Design review of a nanobody against an ImpA family protein

The target was a type VI secretion system ImpA family N-terminal domain-containing protein from Gammaproteobacteria.

Target sequence, possibly a single domain of the protein: MAGNTERLLKTGGDPRALADFTALRGELNKLAHPARPDVDWVRVEQLCLALFRQNGVELQTAVDFTLARTHTVGLAGLCEGLELLAGLVCHQWRGLWPPQTHARVALLASV

Starting nanobody, numbered sequentially along the chain: QVQLVESGGGLVQPGRSLRLSCAASGYDLIYLRRAWYRQAPGKQRELVASISMFGNTNYADSVKGRFTISRDNGKNTVYLQMNSLKPEDTAVYYCNVYGTDYWGQGTQVTVSS

The predicted pose of the binder on its target:
Amino acid sequence: MAGNTERLLKTGGDPRALADFTALRGELNKLAHPARPDVDWVRVEQLCLALFRQNGVELQTAVDFTLARTHTVGLAGLCEGLELLAGLVCHQWRGLWPPQTHARVALLASV
Amino acid sequence: QVQLVESGGGLVQPGRSLRLSCAASGYDLIYLRRAWYRQAPGKQRELVASISMFGNTNYADSVKGRFTISRDNGKNTVYLQMNSLKPEDTAVYYCNVYGTDYWGQGTQVTVSS
């Protein structure tokens, strides 16, 4: 692993003050809405990429990105998202947001 | 909007080399797998090479050992180094963000005596 693809992602901290994170949560809250409105998965993907640029990568948005890519491109998208998550878990676990281990495990388990 | 622009195609003799480039504009594509496809006249478009965000590569059997895909994330650009070209490599070459409908317009490669 370390000798083959040693790339470190720009990670970031708490994204909750960013307007794009609020928009991301708003779109994904549709999944729990009783009327079940359609999620705009392309918009979810674009918000995730913008947050990676603005904030750096953190685990909540990385999980959301994986879900969005799966919906927009199928199994190829899932593979991309899992590759991102594996990189974070295997090489950059220390310092990730959220800081609580139980929150991180819950996010990973939701994949 | 993502825009992809291929360059570097041309007419070359068998055994020569070409280097294709795919410059992207719009948002940063470093998180996404990048790919080269080709389409010869009368044939279906086929995957030639792809490269993941971490640099892991896949190649069609017909080009292994001759072609090398690489990426420069700082320039948002992907390259295809094509060595030992054969007439069978004659095709329009397209860059693509793998698994998406984002395609360049293509660049012609012709390998002929």
């Amino acid at each position: 692993m370390a000798g083959n693809t040693e790339r470190l992602l720009k990670t970031g901290g708490d994204p909750r003050a960013l307007a794009d994170f609020t928009a991301l949560r708003g779109e994904l809250n549709k999944l729990a809405h009783p009327a079940r409105p359609d999620v705009d998965w392309v918009r979810v993907e674009q918000l995730c990429l913008a947050l990676f640029r603005q904030n750096g990568v953190e685990l909540q948005t990385a999980v959301d990105f994986t879900l969005a890519r799966t919906h927009t491109v199928g199994l190829a998208g899932l593979c991309e998202g899992l590759e991102l998550l594996a990189g974070l878990v295997c090489h950059q676990w220390r310092g990730l947001w959220p800081p609580q281990t139980h929150a991180r495990v819950a996010l990973l388990a939701s994949v | 909007q993502v825009q992809l622009v291929e360059s570097g195609g041309g007419l070359v003799q068998p055994g020569r080399s070409l280097r294709l480039s795919c410059a992207a504009s719009g948002y940063d594509l470093i998180y996404l797998r990048r790919a080269w496809y080709r389409q010869a006249p009368g044939k279906q478009r086929e995957l030639v090479a792809s490269i993941s965000m971490f640099g892991n590569t896949n190649y069609a059997d017909s080009v292994k050992g001759r072609f090398t895909i690489s990426r420069d994330n700082g320039k948002n650009t992907v390259y295809l180094q094509m060595n030992s070209l054969k007439p069978e490599d004659t095709a329009v070459y397209y860059c693509n963000v793998y698994g998406t409908d984002y395609w360049g317009q293509g660049t012609q490669v012709t390998v002929s005596s």

All structures and binding effects described here were computed, and none should be taken as an experimental finding.

The first step was Asn56→Arg in the binder's CDR2, where asparagine had only grazed target Glu83. The model's output was improved binding. Arg56 formed a salt bridge with that glutamate, probably because its long, positively charged side chain could reach and complement the carboxylate. This variant became the running best.

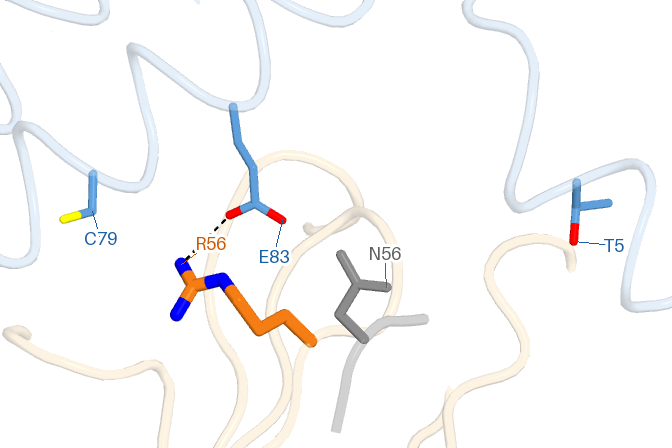
Asn56→Arg, with the old side chain in gray, the new one in orange, and target Thr5, Cys79 and Glu83 in blue. Only one of the repeated predictions is pictured each time, with dashes for its possible hydrogen bonds; some don't hold up in repeat predictions, and the text doesn't count them.

Step 2 combined Asp28→Glu and Tyr31→Phe in CDR1. Asp28 had scarcely reached target Leu49 and Arg53, while Tyr31 had rested against target Leu49, Phe52, Val57 and Phe65. Introducing the pair gave an improvement in predicted binding, and both were carried forward. Glu28 lay against target Leu49 and formed a salt bridge with target Arg53, and Phe31 sat among target Leu9, Phe52, Val57 and Leu84. Binder Tyr27 also moved from target Leu49 to Arg53. A longer acid and a less polar ring plausibly suited this surface, although the step did not separate their effects.

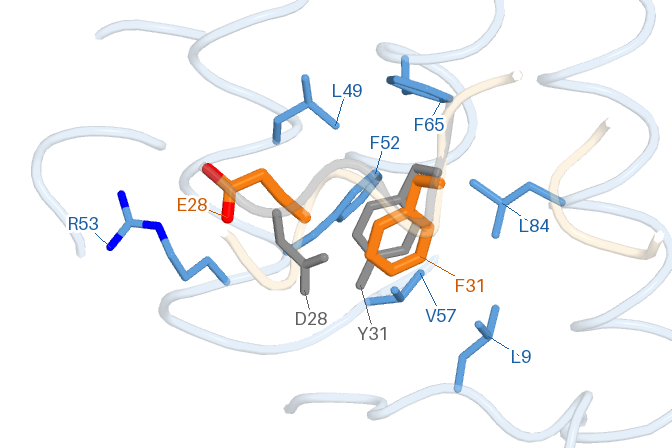
Tyr31→Phe and Asp28→Glu with target Leu9, Leu49, Phe52, Arg53, Val57, Phe65 and Leu84.

Step 3 made Ile30→Val in CDR1, Met53→Ile and Asn58→Tyr in CDR2, and Gly99→Lys in CDR3. Met53 had pressed against target Leu9 and Leu84. Ile30 had only brushed target Leu9, Gly99 had brushed target Arg69 and Val73, and Asn58 had no lasting contact. Introduced together, these changes were an improvement for modelled binding, and all four joined the running best.

Ile53 touched target Leu9 and Glu83, Val30 stayed marginal, and neither Tyr58 nor Lys99 engaged the target consistently. Elsewhere, binder Arg33 gained a salt bridge with target Glu80, binder Phe31 reached target Phe65, and binder Tyr27 left target Arg53 for Lys10. Binder Leu32 lost target Phe65 and Arg69. The benefit may have come from this resettling of CDR1, but no single change could be credited.

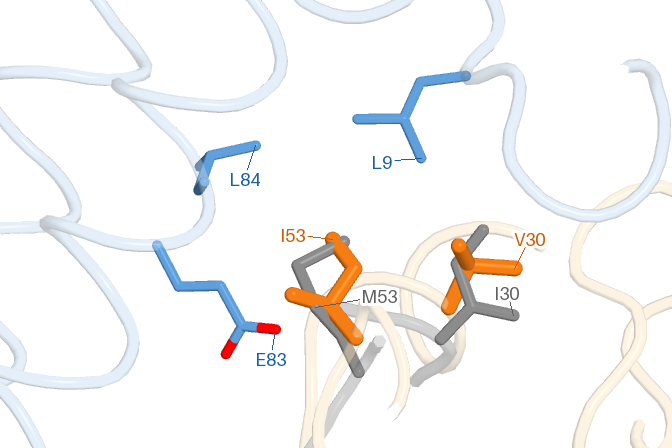
Met53→Ile and Ile30→Val with target Leu9, Glu83 and Leu84.

Step 4 tried Leu32→Thr, Ser52→Gly, Ile53→Val and Phe54→Asp. Leu32 had touched target Leu49, Ser52 had hydrogen-bonded to target Glu83, and Ile53 had lain against target Leu9 and Glu83. Phe54, in CDR2, had nestled among target Arg7, Leu9, Glu83, Leu84 and Gly87, with backbone hydrogen bonds to Arg7 and Glu83. The variant was predicted to bind far worse and was dropped. It could not be placed reliably on the target. Losing nonpolar bulk and putting an acid near target Glu83 were both plausible causes.

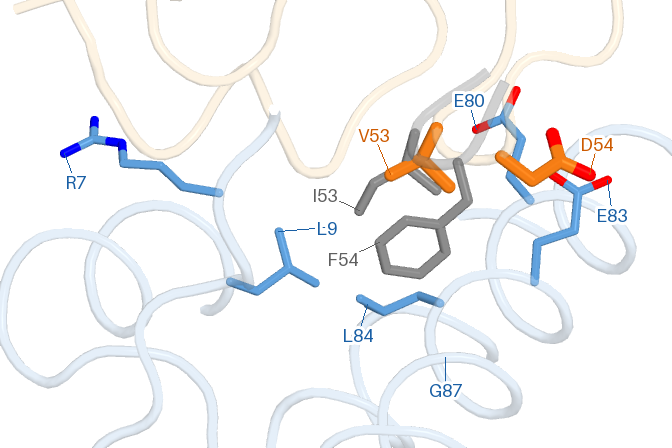
Phe54→Asp and Ile53→Val with target Arg7, Leu9, Glu80, Glu83, Leu84 and Gly87.

Step 5 was Arg33→His, at the CDR1 residue that had formed a salt bridge with target Glu80. The result was a large loss of predicted affinity, so arginine stayed. No dependable bound structure emerged. Histidine is shorter and mostly uncharged at neutral pH, so it probably could not sustain the ion pair.

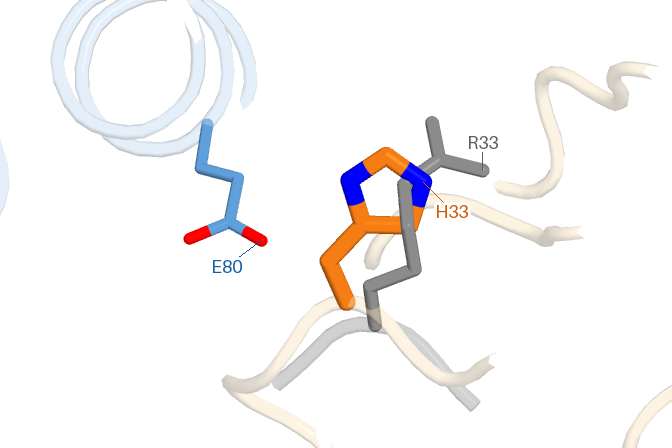
Arg33→His with target Glu80.

Step 6 paired Ile53→Arg with Phe54→Asp. Both original residues had touched target Leu9 and Glu83, and Phe54 had also reached target Arg7, Leu84 and Gly87. When these changes were made, computed binding went down sharply, and neither was kept. The binder shifted, with its new Arg53 forming a salt bridge to target Glu6 and its Asp54 lying close to the like charge of target Glu83. Binder Arg33 traded its salt bridge with target Glu80 for a backbone hydrogen bond, and binder Ser52 lost its bond to target Glu83. The new contacts apparently could not offset the repulsion and the missing ring.

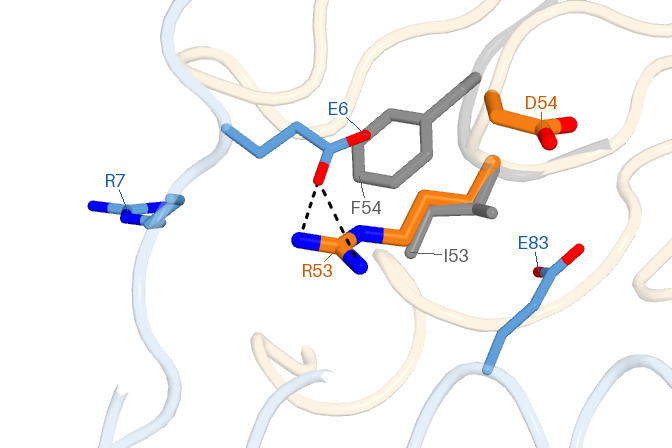
Phe54→Asp and Ile53→Arg with target Glu6, Arg7 and Glu83, the old binder laid onto the new pose.

Step 7, Arg56→Asn, restored the starting residue where arginine had lain against target Glu83 and paired with its charge. The model returned greatly impaired binding, and Arg56 was retained. Asn56 still hydrogen-bonded to target Glu83, and binder Asn73, in the framework, gained a contact with target Arg7. Together with the first step, this suggested that a neutral hydrogen bond was a poor substitute for the salt bridge.

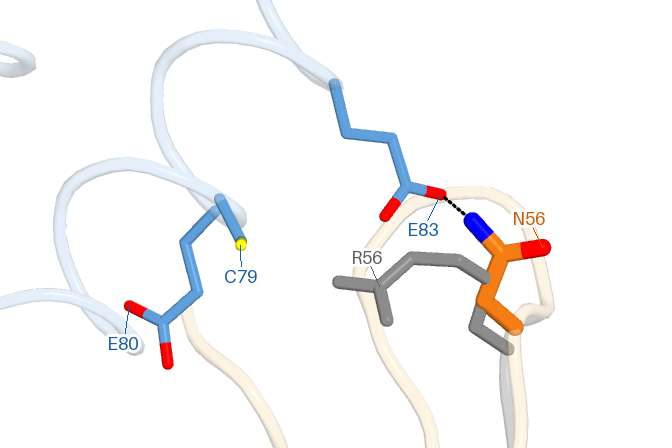
Arg56→Asn with target Cys79, Glu80 and Glu83.

Step 8 made Phe54→Asn alone, replacing the ring that had spanned target Arg7, Leu9, Glu83, Leu84 and Gly87. Introducing it brought a steep decline in predicted binding, and it was set aside. The binder moved, leaving Asn54 touching only target Glu83 and hydrogen-bonding to its backbone, while binder Phe31 lost target Phe65. Since asparagine is neutral, the result suggested that losing the ring's broad nonpolar contact was costly even without charge repulsion.

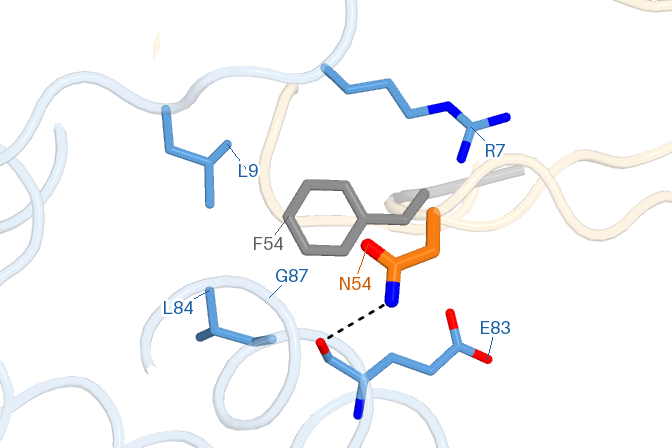
Phe54→Asn with target Arg7, Leu9, Glu83, Leu84 and Gly87.

Step 9 combined Glu28→Asp and Arg56→Asn. Glu28 had touched target Leu49 and formed a salt bridge with target Arg53, and Arg56 had formed another with target Glu83. In this binder, the pair was a major setback for modelled binding and was not adopted. The complex was too uncertain for contacts to be read. Weakening salt bridges in two loops was a likely explanation, though the change at position 56 had already been very costly alone.

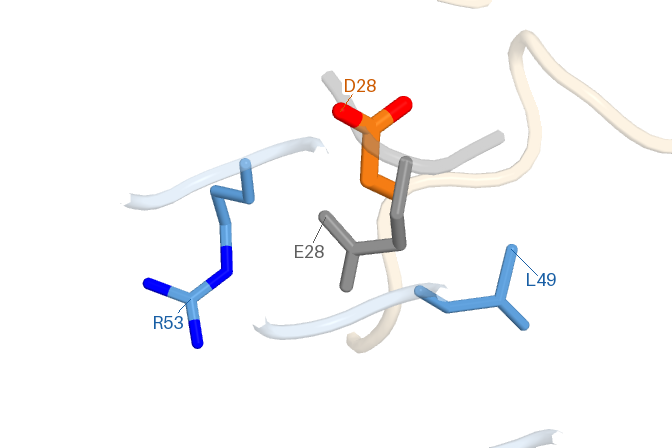
Glu28→Asp with target Leu49 and Arg53.

Step 10 was Phe31→Tyr, adding a hydroxyl to the ring that had sat among target Leu9, Phe52, Val57, Phe65 and Leu84. The variant was rejected, with far weaker predicted binding. It had no trustworthy placement, possibly because the hydroxyl was hard to accommodate among nonpolar side chains. Tyrosine had occupied this patch in the starting design, so the size of the penalty may have depended on the changes made since.

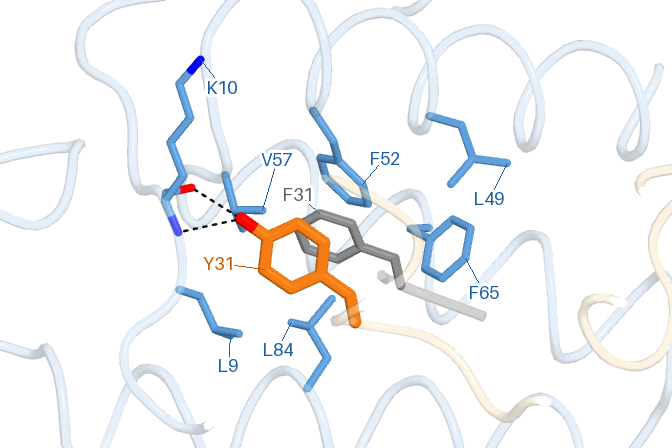
Phe31→Tyr with target Leu9, Lys10, Leu49, Phe52, Val57, Phe65 and Leu84.

Step 11 brought together Tyr27→Leu, Phe31→Leu, Arg33→Asn and Arg56→Lys. Tyr27 had leaned on target Lys10 and hydrogen-bonded to its backbone, Phe31 had filled the nonpolar patch, and the arginines had paired with target Glu80 and Glu83. The variant showed a large loss of predicted affinity, leaving the running best unchanged. The model settled on no convincing complex. Two rings and a positive charge had gone at once, which probably mattered, and lysine at position 56 could not be judged separately.

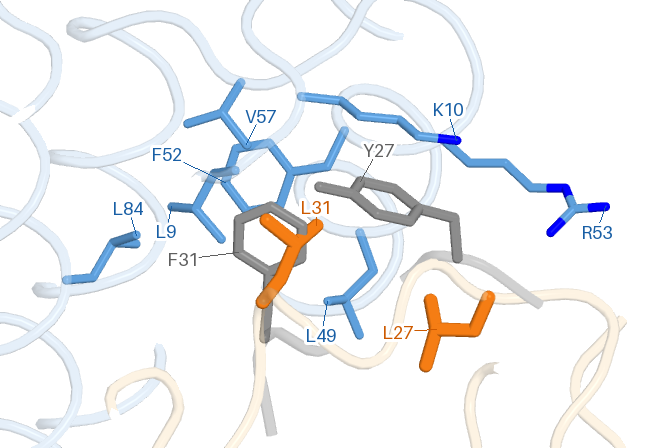
Phe31→Leu and Tyr27→Leu with target Leu9, Lys10, Leu49, Phe52, Arg53, Val57 and Leu84.

Step 12 tried Phe31→Ile and Ile53→Phe. Phe31 had contacted target Leu9, Phe52, Val57, Phe65 and Leu84, and Ile53 had contacted target Leu9 and Glu83. With both changes made, computed binding fell a long way, and the pair was discarded. In a shifted pose, Ile31 touched target Leu49, Phe52 and Phe65, while Phe53 lay along target Arg7, Leu8 and Leu9. Despite some new contacts from CDR3, binder Tyr27 lost its hydrogen bond to target Lys10 and binder Arg33 its salt bridge to target Glu80. Both positions had stayed hydrophobic, so shape seemed to matter too.

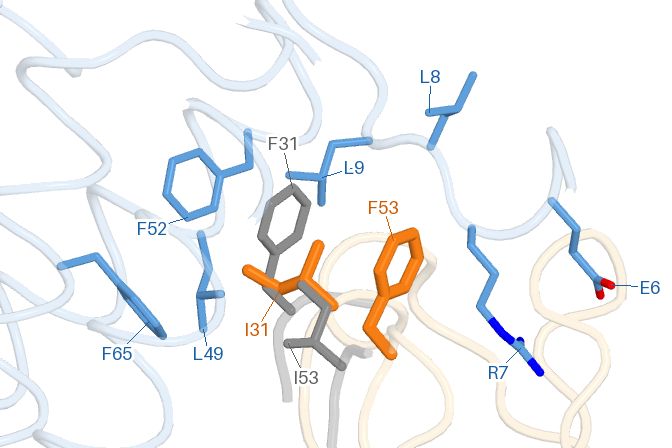
Phe31→Ile and Ile53→Phe with target Glu6, Arg7, Leu8, Leu9, Leu49, Phe52 and Phe65.

Step 13 made Phe31→Lys and Arg56→Gln, at the ring in the patch around target Phe52 and the partner of target Glu83, respectively. The model's output was severely impaired binding, and neither change was taken forward. No reliable arrangement was found. Lysine would presumably have brought a charge into nonpolar surroundings, while glutamine would have removed one beside an acid.

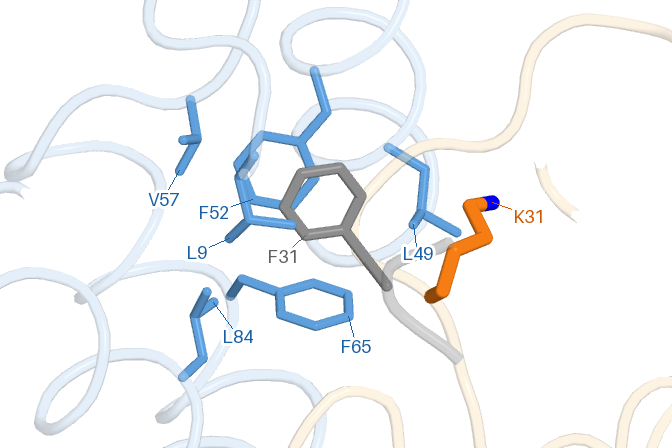
Phe31→Lys with target Leu9, Leu49, Phe52, Val57, Phe65 and Leu84, the variant laid onto the earlier design's pose.

Step 14 was Glu28→Asp alone. The glutamate had rested on target Leu49 and Arg53, forming a salt bridge with the latter. Introducing aspartate produced a large decline in predicted binding, so Glu28 remained. The binder's position was left uncertain. Aspartate has the same charge but one methylene fewer, and it had hardly reached these residues before step 2, which pointed to length as the requirement.

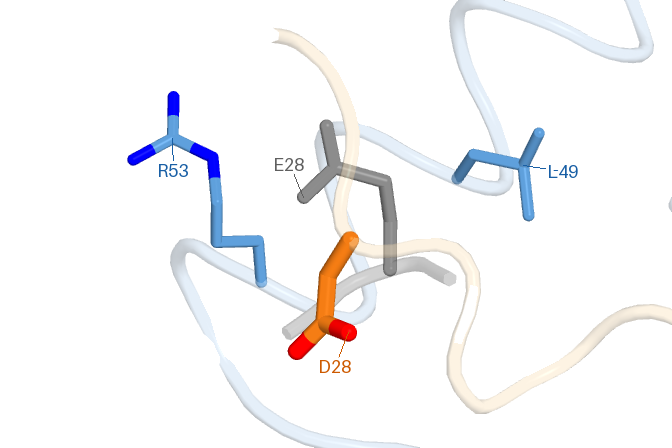
Glu28→Asp with target Leu49 and Arg53.

Step 15 combined Leu32→Ile, Ile53→Leu, Phe54→Ile and Arg56→Ala. Leu32 had touched target Leu49, and the three CDR2 residues had gathered around target Glu83, with Ile53 and Phe54 also meeting target Leu9. Introduced into the binder, the set was a severe setback for modelled binding and was dropped. It yielded no credible bound structure. Loss of the ring at position 54 and the charge at position 56 seemed the likeliest causes, given steps 7 and 8.

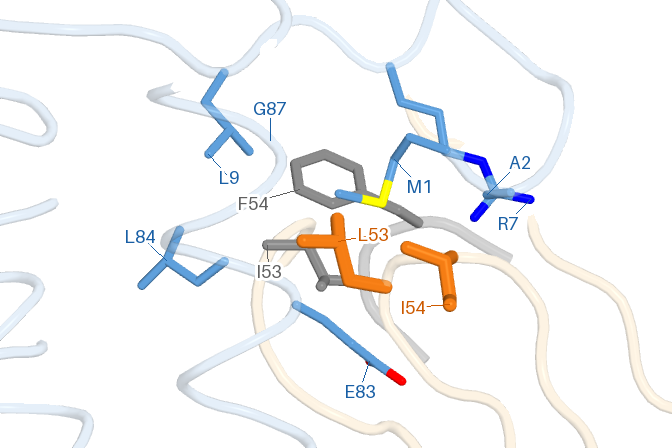
Phe54→Ile and Ile53→Leu with target residues including Arg7, Leu9, Glu83, Leu84 and Gly87.

Step 16 was Gly55→Arg in CDR2, where glycine had made only glancing contact with target Glu83. This variant was expected to bind far worse and was not kept. Arg55 found no stable partner, binder Phe54 lost its contact and backbone hydrogen bond with target Arg7, and target Phe65 met binder Leu32 instead of Phe31. Glycine may have permitted a loop shape that positioned Phe54, although only this one replacement was tried.

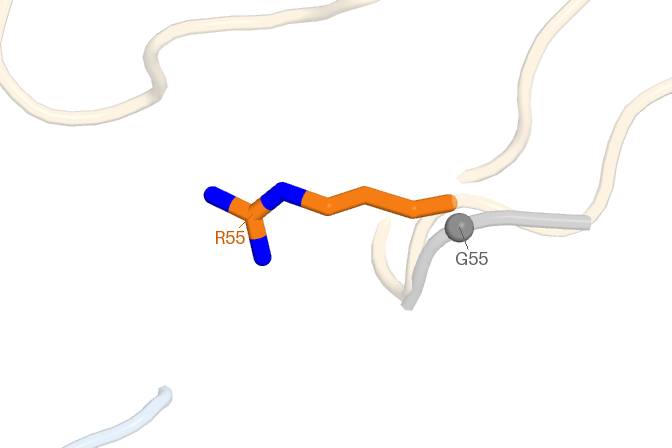
Gly55→Arg, with no target residue near enough to be drawn.

Step 17 made Tyr27→Leu alone in CDR1. The tyrosine had lain against target Lys10 and hydrogen-bonded to its backbone. The change led to a large loss of predicted affinity, and tyrosine stayed. The variant could not be positioned with confidence. Leucine has neither the flat ring nor the hydroxyl, and either absence could have been responsible.

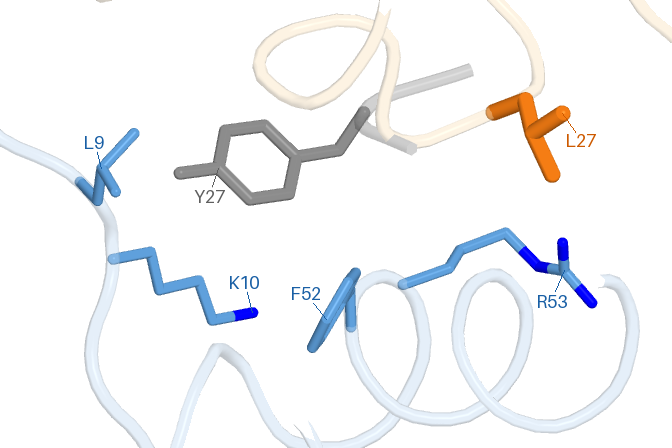
Tyr27→Leu with target Leu9, Lys10, Phe52 and Arg53, the variant laid onto the earlier design's pose.

The best design overall came from step 3 and carried Asp28→Glu, Ile30→Val, Tyr31→Phe, Met53→Ile, Asn56→Arg, Asn58→Tyr and Gly99→Lys. It was predicted to bind far better than the starting nanobody, with a confidently modelled interface.

Final sequence: QVQLVESGGGLVQPGRSLRLSCAASGYELVFLRRAWYRQAPGKQRELVASISIFGRTYYADSVKGRFTISRDNGKNTVYLQMNSLKPEDTAVYYCNVYKTDYWGQGTQVTVSS

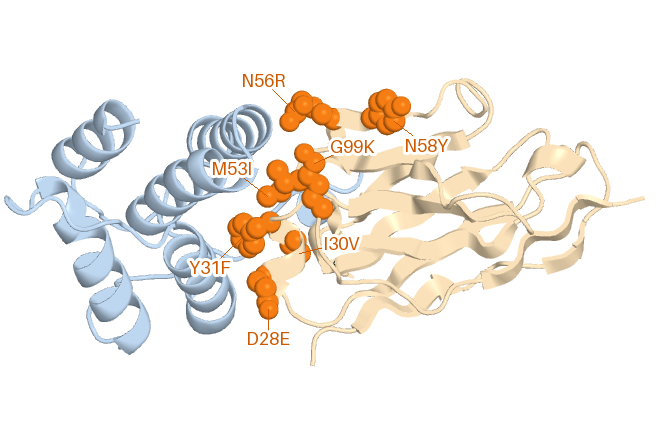
The whole final complex, with the target in pale blue, the binder in pale orange, and side chains that differ from the start as orange spheres.

The predictions favored an interface carried by CDR1 and CDR2 and built around two phenylalanines. Binder Phe31 suited the nonpolar patch of target Leu9, Phe52, Val57, Phe65 and Leu84, and binder Phe54 spanned target Arg7, Leu9, Glu83, Leu84 and Gly87. Around them, the preference was for long, charged side chains on the binder: Glu28 for target Arg53, Arg33 for target Glu80, and Arg56 for target Glu83. Binder Tyr27 was favored against target Lys10, as was glycine at binder position 55. The binder's Leu32, Ser52 and Ile53 made supporting contacts but were never changed alone, and the separate value of its Val30, Tyr58 and Lys99 remained unknown.

The predictions weighed against shortening or neutralizing the salt-bridging side chains, adding polarity at binder position 31 or 54, placing an acid beside target Glu83, and putting a bulky residue at binder position 55. Even one added hydroxyl or one missing methylene carried a large predicted cost, so the model favored matching the target in reach and shape as well as in charge.